The target is the sulfur carrier protein ThiS from a Verrucomicrobiota bacterium: MTARINGESRTVPDGSTIANLLASFDLPAKNVLVEHNGEPVARDNFSHQTIREDDRIEIISMVAGG
The starting binder is a nanobody of 121 residues: QVQLVESGGGLVQAGGSLRLSCAASGFTSSNYVLWWYRQAPGKEREWVAAILVLINKIWYADSVKGRFTISRDNAKNTVYLQMNSLKPEDTAVYYCNVELPTSDGVIVDYWGQGTQVTVSA

Structure prediction before any mutation:
Amino acid sequence: MTARINGESRTVPDGSTIANLLASFDLPAKNVLVEHNGEPVARDNFSHQTIREDDRIEIISMVAGG
Amino acid sequence: QVQLVESGGGLVQAGGSLRLSCAASGFTSSNYVLWWYRQAPGKEREWVAAILVLINKIWYADSVKGRFTISRDNAKNTVYLQMNSLKPEDTAVYYCNVELPTSDGVIVDYWGQGTQVTVSA
Repeated sequence: MTARINGESRTVPDGSTIANLLASFDLPAKNVLVEHNGEPVARDNFSHQTIREDDRIEIISMVAGG
Repeated sequence: QVQLVESGGGLVQAGGSLRLSCAASGFTSSNYVLWWYRQAPGKEREWVAAILVLINKIWYADSVKGRFTISRDNAKNTVYLQMNSLKPEDTAVYYCNVELPTSDGVIVDYWGQGTQVTVSA
């Protein structure tokens, strides 16, 4: 399936969660805030929040180089 | 050490207003997310509003959009939740939660004790 991630279209595996997406980018989940379709994703939900076709995902770094 | 103190809860009639405060101490960074959660008896805790303080990016859950407003006072290191047009279904214990990145790259979260909001019909 296809989703827009930080403004770029990308193919992600069907059934992917936010946690799966972050792992595929080698992004430490503990260092980012995620917005999914205009809503923030609570950190407890990263592993349960599924991505669907044409979703918009914004990944926001909270730590610049640390 | 980080401490969060919520205040401003109470009993109010439907249609009324309350302003909650979350006073934070023990850190100086603005690079954090503050969440307002609520939990009614027998229900799961749910987020209602959040702010990424550094860039002043604010979110509201659909159930409170247009009624609740986050603001802050940086001099007091305090974030407020203005709750207007309150409904009985807003009755809950309200918590503030701060997600603060540490220097070792781990986000640590801190919770206040909660403040009760009761909205009578």

ThiS is a small protein that carries sulfur for thiamin synthesis. Every structure and every verdict on binding described here was computed, not measured. Residues are numbered sequentially along each chain, not by an antibody scheme.

The starting nanobody was modelled against a mostly greasy patch with charges around it. In CDR1, the side chain of N31 hydrogen-bonded to the backbone of the target's M62, V33 lay against M62, and W35 covered the target's P40, V41 and A42. In CDR2, W59 sat on L33, E39 and P40 and hydrogen-bonded to E35, which also formed a salt bridge with the binder's K57. From the framework, W47 touched P40, R45 paired with D44, and D62 sat close to E39, a like charge. In CDR3, E99 paired with R43, P101 met M62, V106 met K30, and I107 touched K30, N31, R43 and M62 while sharing a backbone-to-backbone hydrogen bond with K30. This nanobody was the first template.

## Trial 1: W59V and I107E

The first candidate carried two replacements, W59V in CDR2 and I107E in CDR3. Predicted binding was strongly reduced, and the template stayed. W59 had covered L33, E39 and P40 and hydrogen-bonded to E35; I107 had rested on K30, N31, R43 and M62. The candidate could not be placed reliably, so its new contacts are unknown. Valine is smaller than tryptophan and cannot make its side-chain hydrogen bond, which may have contributed, but the two replacements cannot be separated.

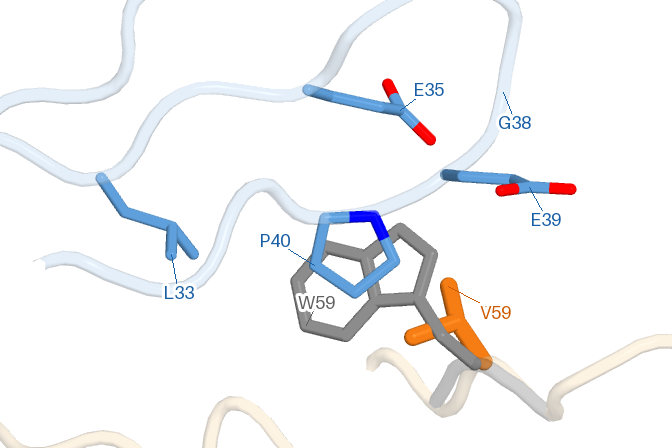
W59V, with the old side chain in gray, the new one in orange and the target's L33, E35, G38, E39 and P40 in blue. In every panel, a dashed line is a polar contact in that particular model; the text follows the consensus of the predictions, so the two can differ.

## Trial 2: K57R, S103G and G105D

This candidate combined K57R in CDR2 with S103G and G105D in CDR3. Predicted binding was essentially unchanged, and the template was kept. R57 preserved the salt bridge to the target's E35, as expected from a swap of one positive charge for another. G103 came only marginally near A64, where S103 had made no lasting contact. D105 reached N31 and V63, but elsewhere the binder's R45 lost its salt bridge with D44 and V106 its contact with K30.

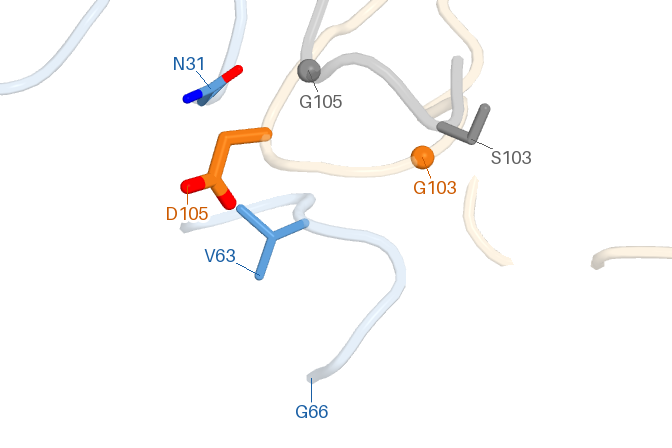
G105D and S103G beside the target's N31, V63 and G66.

## Trial 3: V33Y

Here a single CDR1 residue was changed, V33 to tyrosine. Predicted binding was reduced, so the template did not change. V33 had lain against the target's M62, and the model offered no trustworthy position for Y33. The likeliest reason is size: tyrosine is much bulkier than valine and may not have fitted the same space.

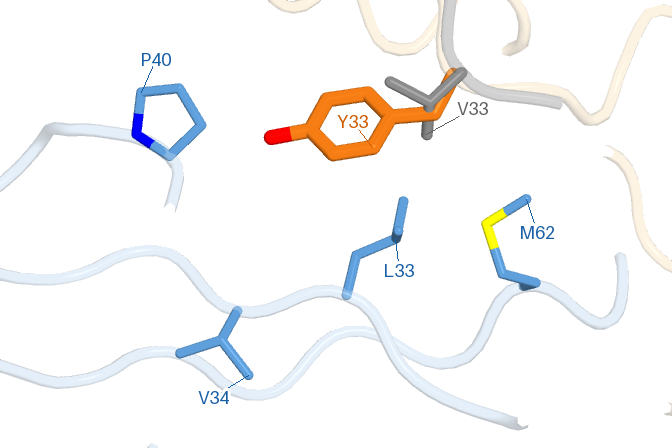
V33Y beside the target's L33, V34, P40 and M62.

## Trial 4: N31K and W59F

Two replacements were made together, N31K in CDR1 and W59F in CDR2. Predicted binding fell sharply: it was strongly reduced, and the template held. N31 had hydrogen-bonded to the backbone of the target's M62, while W59 had covered L33, E39 and P40 and bonded to E35. Neither new side chain could be located with confidence. Phenylalanine keeps an aromatic ring but has no polar group to replace the bond to E35, a possible part of the loss; the share due to N31K is unknown.

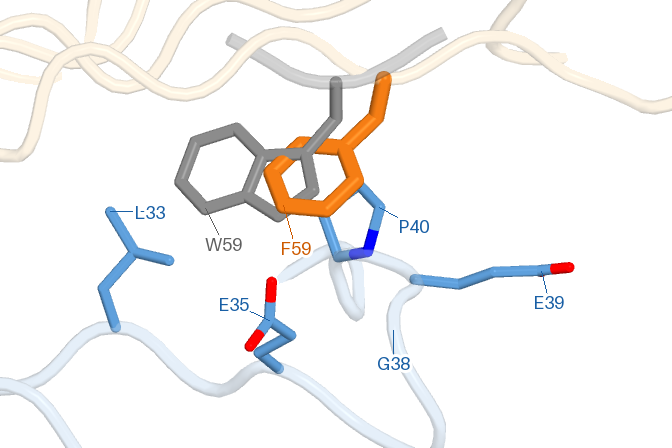
W59F beside the target's L33, E35, G38, E39 and P40.

## Trial 5: Y32R and I107K

The next candidate paired Y32R in CDR1 with I107K in CDR3. Predicted binding was strongly reduced, leaving the template in place. Y32 had made only slight contact with the target's M62, whereas I107 had touched K30, N31, R43 and M62. No dependable placement emerged for either new residue. Both replacements added positive charge, and I107 had sat beside the target's own K30 and R43, so repulsion is a plausible cause, though the pair was not separated here.

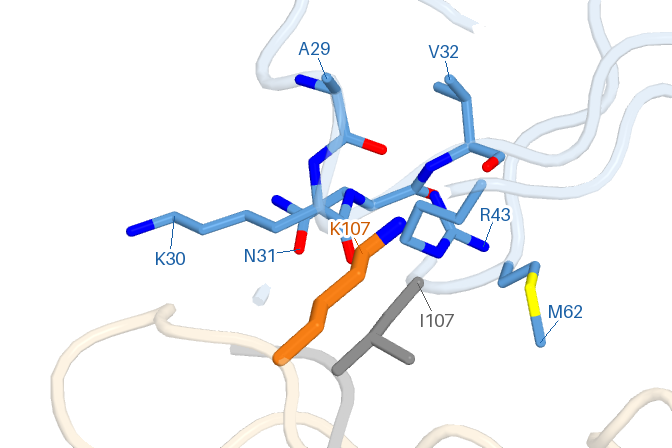
I107K beside the target's A29, K30, N31, V32, R43 and M62.

## Trial 6: G105N

One CDR3 glycine, G105, was replaced by asparagine. Predicted binding was unchanged, and the template remained. G105 had only grazed the target's K30 and N31. N105 made a hydrogen bond from its own backbone to N31 and its side chain touched V63. These additions brought no predicted benefit, and the contacts do not show why.

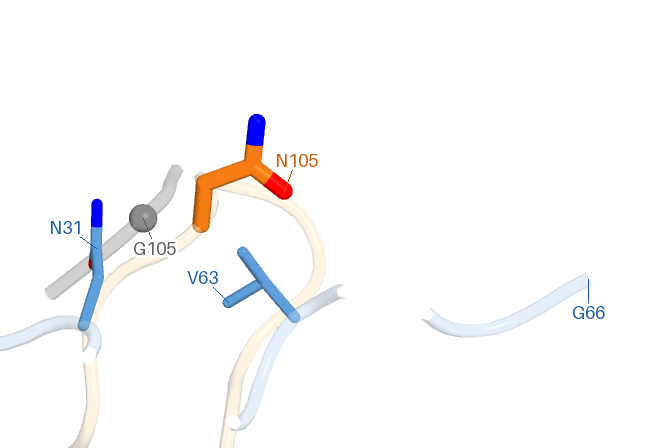
G105N beside the target's N31, V63 and G66.

## Trial 7: N31S and T102G

This candidate joined N31S in CDR1 to T102G in CDR3. Predicted binding was improved, and the candidate became the new template. N31 had hydrogen-bonded to the backbone of the target's M62; S31 lost that bond and came only lightly near M62, V63 and A64. Position 102 made no lasting contact before or after. Elsewhere L54 gained V63 and A64, and K57 gained I60, while R45 lost its salt bridge with D44, V106 its contact with K30, and I107 its backbone hydrogen bond with K30. The smaller S31 may have let the CDRs sit differently, but the gain belongs to the pair.

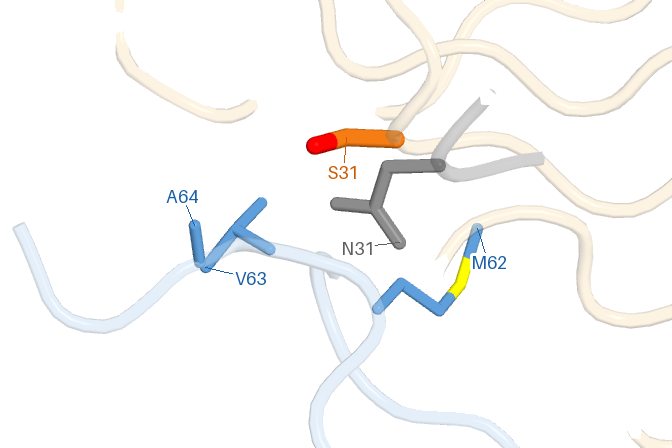
N31S beside the target's M62, V63 and A64.

## Trial 8: Y32R

Y32R, in CDR1, was now tried alone on the new template. Predicted binding was strongly reduced, and the template stood. Y32 had made only a light contact with the target's M62, and the model could not settle on a position for R32. Exchanging an aromatic side chain for a charged one next to greasy M62 is a likely problem, although so slight a contact does not fully explain so large a loss.

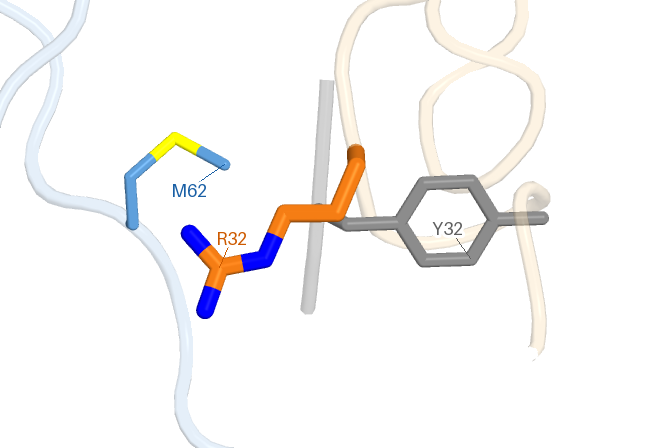
Y32R beside the target's M62.

## Trial 9: I55R, V106P and I107V

Three replacements came together: I55R in CDR2, with V106P and I107V in CDR3. Predicted binding was improved, and this candidate took over as the template. I55 had only skimmed the target's I60, whereas the side chain of R55 hydrogen-bonded to the backbone of S61. P106 gave up a faint contact with K30. V107 still touched K30 but exchanged M62 for R43, and S31 now hydrogen-bonded to the backbone of M62. The new polar reach of R55 may have helped, but no single replacement can claim the gain.

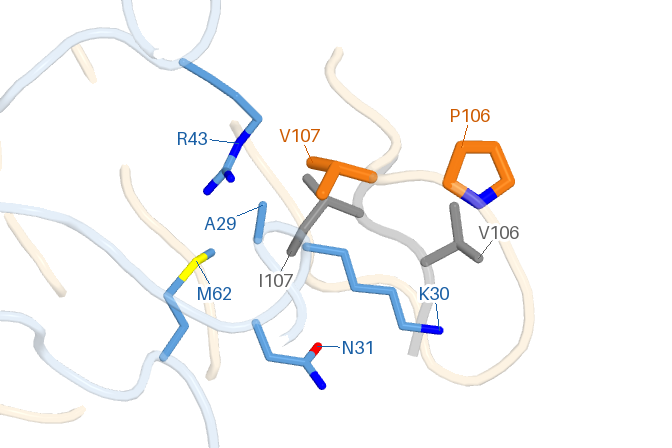
I107V and V106P beside the target's A29, K30, N31, R43 and M62.

## Trial 10: W35V, L52V and R55Y

This candidate changed W35V in CDR1, and L52V and R55Y in CDR2. Predicted binding was strongly reduced, so the template was retained. W35 had covered the target's P40, V41 and A42, L52 had sat on I60 and M62, and R55 had hydrogen-bonded to the backbone of S61. None of the three new side chains had a reliable position. Two of the replacements shrank greasy side chains, which probably cost contact area, but the effects cannot be divided.

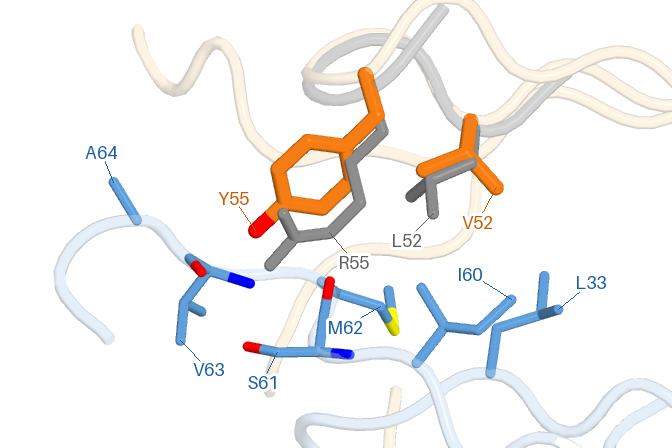
R55Y and L52V beside the target's L33, I60, S61, M62, V63 and A64.

## Trial 11: V107P

A single CDR3 replacement followed, V107P. Predicted binding was improved, and the candidate became the template. V107 had touched the target's K30 and R43; P107 made no lasting contact. Around it, L52 gained L33, the backbone of L100 hydrogen-bonded to R43, and E99 exchanged its salt bridge with R43 for closer packing and a hydrogen bond to that residue's backbone. The benefit therefore seems to have come through neighboring residues, not through contacts of the proline itself.

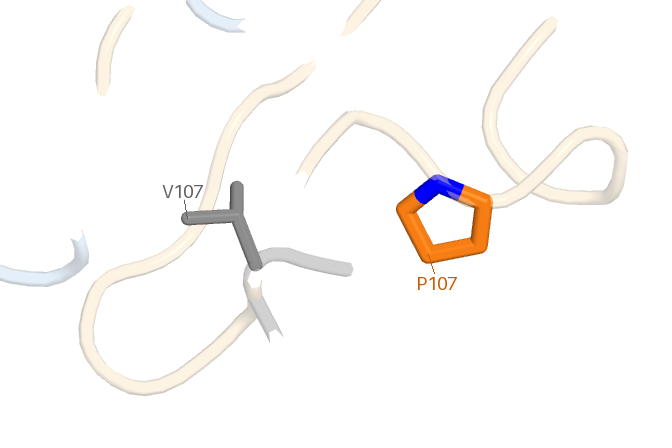
V107P, with no target residue close enough to be drawn.

## Trial 12: W35Y, W59N and S103E

The candidate combined W35Y in CDR1, W59N in CDR2 and S103E in CDR3. Predicted binding was strongly reduced, and the template was not replaced. W35 had covered the target's P40, V41 and A42; W59 had touched L33, E35 and P40 and hydrogen-bonded to E35; S103 had only approached K30. The model gave no firm placement for the new side chains. Losing the broad surface of two tryptophans is the probable main cost, though the trial does not isolate it.

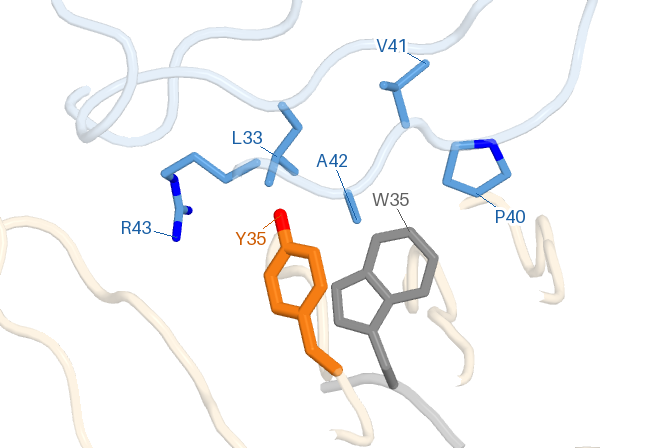
W35Y beside the target's L33, P40, V41, A42 and R43.

## Trial 13: L52Y, E99T and P106L

Three positions changed: L52Y in CDR2, with E99T and P106L in CDR3. Predicted binding was strongly reduced, and the template carried on. Y52 kept the target's L33 and M62 but lost the I60 contact of L52. E99 had hydrogen-bonded to the backbone of R43 and packed against it; T99 only brushed R43 and M62. L106 gained K30, and a few contacts shifted elsewhere, including new ones from W59 to E39 and P101 to A64. Threonine is shorter than glutamate and uncharged, so a weaker hold on R43 may have mattered, but the three effects are mixed.

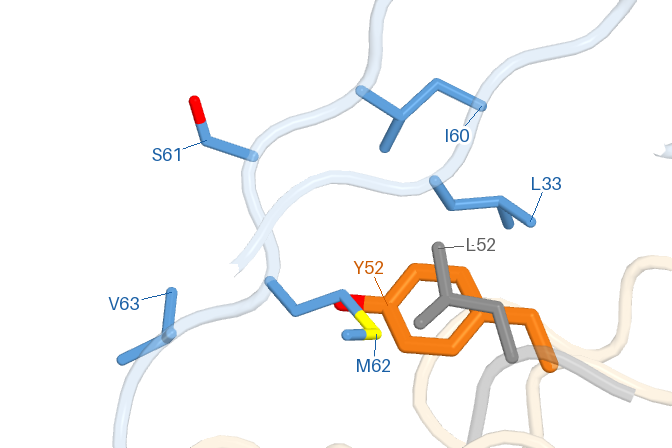
L52Y beside the target's L33, I60, S61, M62 and V63.

## Trial 14: R55N and L100I

This pair was R55N in CDR2 and L100I in CDR3. Predicted binding was strongly reduced, leaving the template as it was. The side chain of R55 had hydrogen-bonded to the backbones of the target's S61 and V63; N55 made no lasting contact, perhaps because asparagine is shorter. At position 100, the backbone hydrogen bond to R43 gave way to a faint touch on K30. E99 regained its salt bridge with R43, but S31 lost V63, and L52 lost L33 and I60.

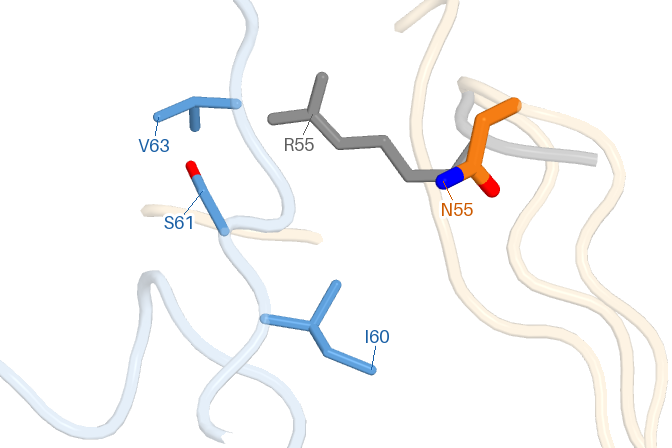
R55N beside the target's I60, S61 and V63.

## Trial 15: S31N, L54I and L100I

The candidate put asparagine back at position 31 (S31N) and added L54I in CDR2 and L100I in CDR3. Predicted binding was strongly reduced, and the template survived. S31 had hydrogen-bonded to the backbone of the target's M62 and touched V63; N31 kept only V63. I54 held A64 but lost V63, and the backbone bond from position 100 to R43 disappeared. E99 recovered its salt bridge with R43, which evidently did not make up for the rest. The contacts do not show which replacement did most harm.

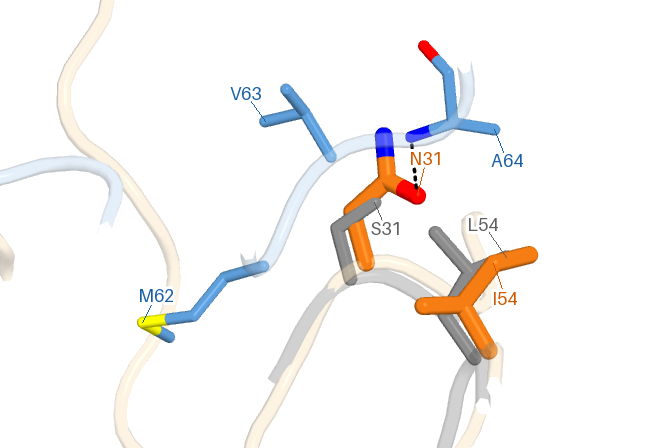
S31N and L54I beside the target's M62, V63 and A64.

## Trial 16: R55G and S103H

R55G in CDR2 was combined with S103H in CDR3. Predicted binding was reduced, so the template remained. Glycine has no side chain to replace the hydrogen bonds from R55 to the backbones of the target's S61 and V63, a likely source of the loss. H103 gained contact with V63, where S103 had only neared K30. S31 also lost V63, and L52 lost I60.

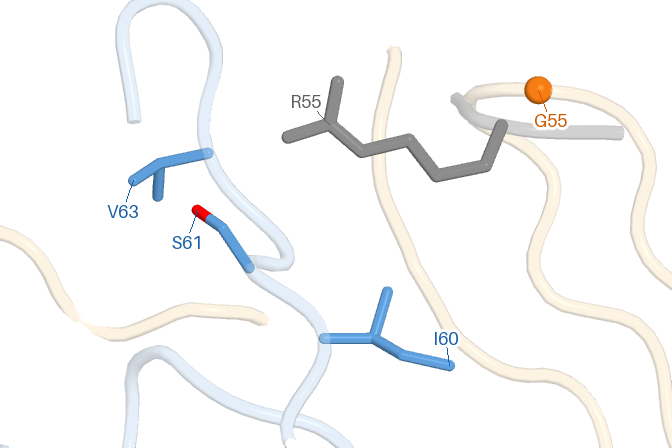
R55G beside the target's I60, S61 and V63.

## Trial 17: N56D

N56, in CDR2, was replaced by aspartate with nothing else altered. Predicted binding was strongly reduced, and the template was kept. Neither N56 nor D56 made a lasting contact with the target. Around them, S31 lost V63, V33 lost L33, and R55 lost its hydrogen bond to the backbone of V63, while E99 regained its salt bridge with R43 and P107 touched K30. The replacement added a negative charge, but these modest shifts do not explain so large a drop.

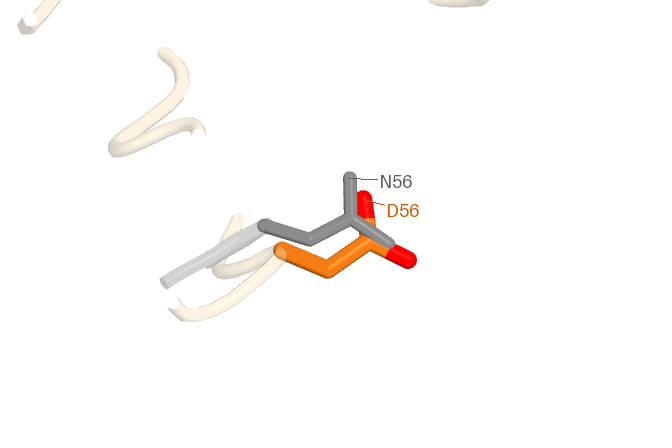
N56D, with no target residue close enough to be drawn.

## The overall best

The best design was the candidate from trial 11: QVQLVESGGGLVQAGGSLRLSCAASGFTSSSYVLWWYRQAPGKEREWVAAILVLRNKIWYADSVKGRFTISRDNAKNTVYLQMNSLKPEDTAVYYCNVELPGSDGPPVDYWGQGTQVTVSA

It differed from the starting nanobody by N31S, I55R, T102G, V106P and I107P. Its predicted binding was strongly improved over the start, with moderate confidence in the modelled interface.

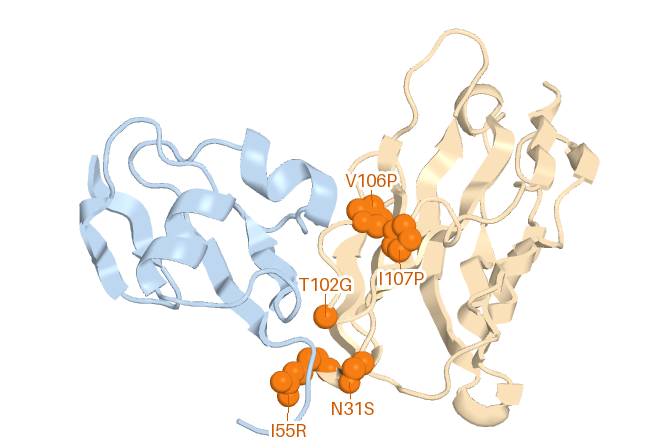
The whole final complex, with the target in pale blue, the binder in pale orange and the side chains that differ from the start as orange spheres.

## What this target wants from a binder

The predictions favored large aromatic side chains over the target's L33 and P40 to A42. W59 supplied both greasy surface and a hydrogen bond to E35, and valine, phenylalanine and asparagine all appeared in candidates with strongly reduced predicted binding. W35 fared likewise with valine and tyrosine. Every one of those candidates carried other replacements, so the case for each tryptophan is consistent but not isolated.

Around L33, I60 and M62, the predictions favored medium-sized greasy side chains. V33 was preferred to tyrosine in a direct test. L52 was never bettered by valine or tyrosine, though only in mixed candidates. Y32 was best left aromatic: arginine there was strongly unfavorable even alone.

Along S61 to V63, the target offered backbone to bond with. A small polar serine at position 31 and a long arginine at 55 suited it in the best model. Both arrived with other replacements, and asparagine, glycine and tyrosine at 55 appeared only in weaker candidates, again in company.

Near K30 and R43, the CDR3 loop mattered more than any one side chain at its far end. Proline at 107 was favored over valine in a direct test despite touching nothing, while glutamate and lysine there appeared only in strongly weakened candidates. E99 and L100 were best kept for their hold on R43, with the caution that threonine at 99 and isoleucine at 100 were never tried alone. A salt bridge from E99 to R43 was no guarantee of success, since it returned in three weakened candidates.

Some positions were tolerant: asparagine at 105 changed nothing, and arginine at 57 was accepted within a neutral trio. Lack of contact did not mean freedom to change, however. N56 touched nothing, yet aspartate there was strongly unfavorable, so the predictions favored leaving it alone.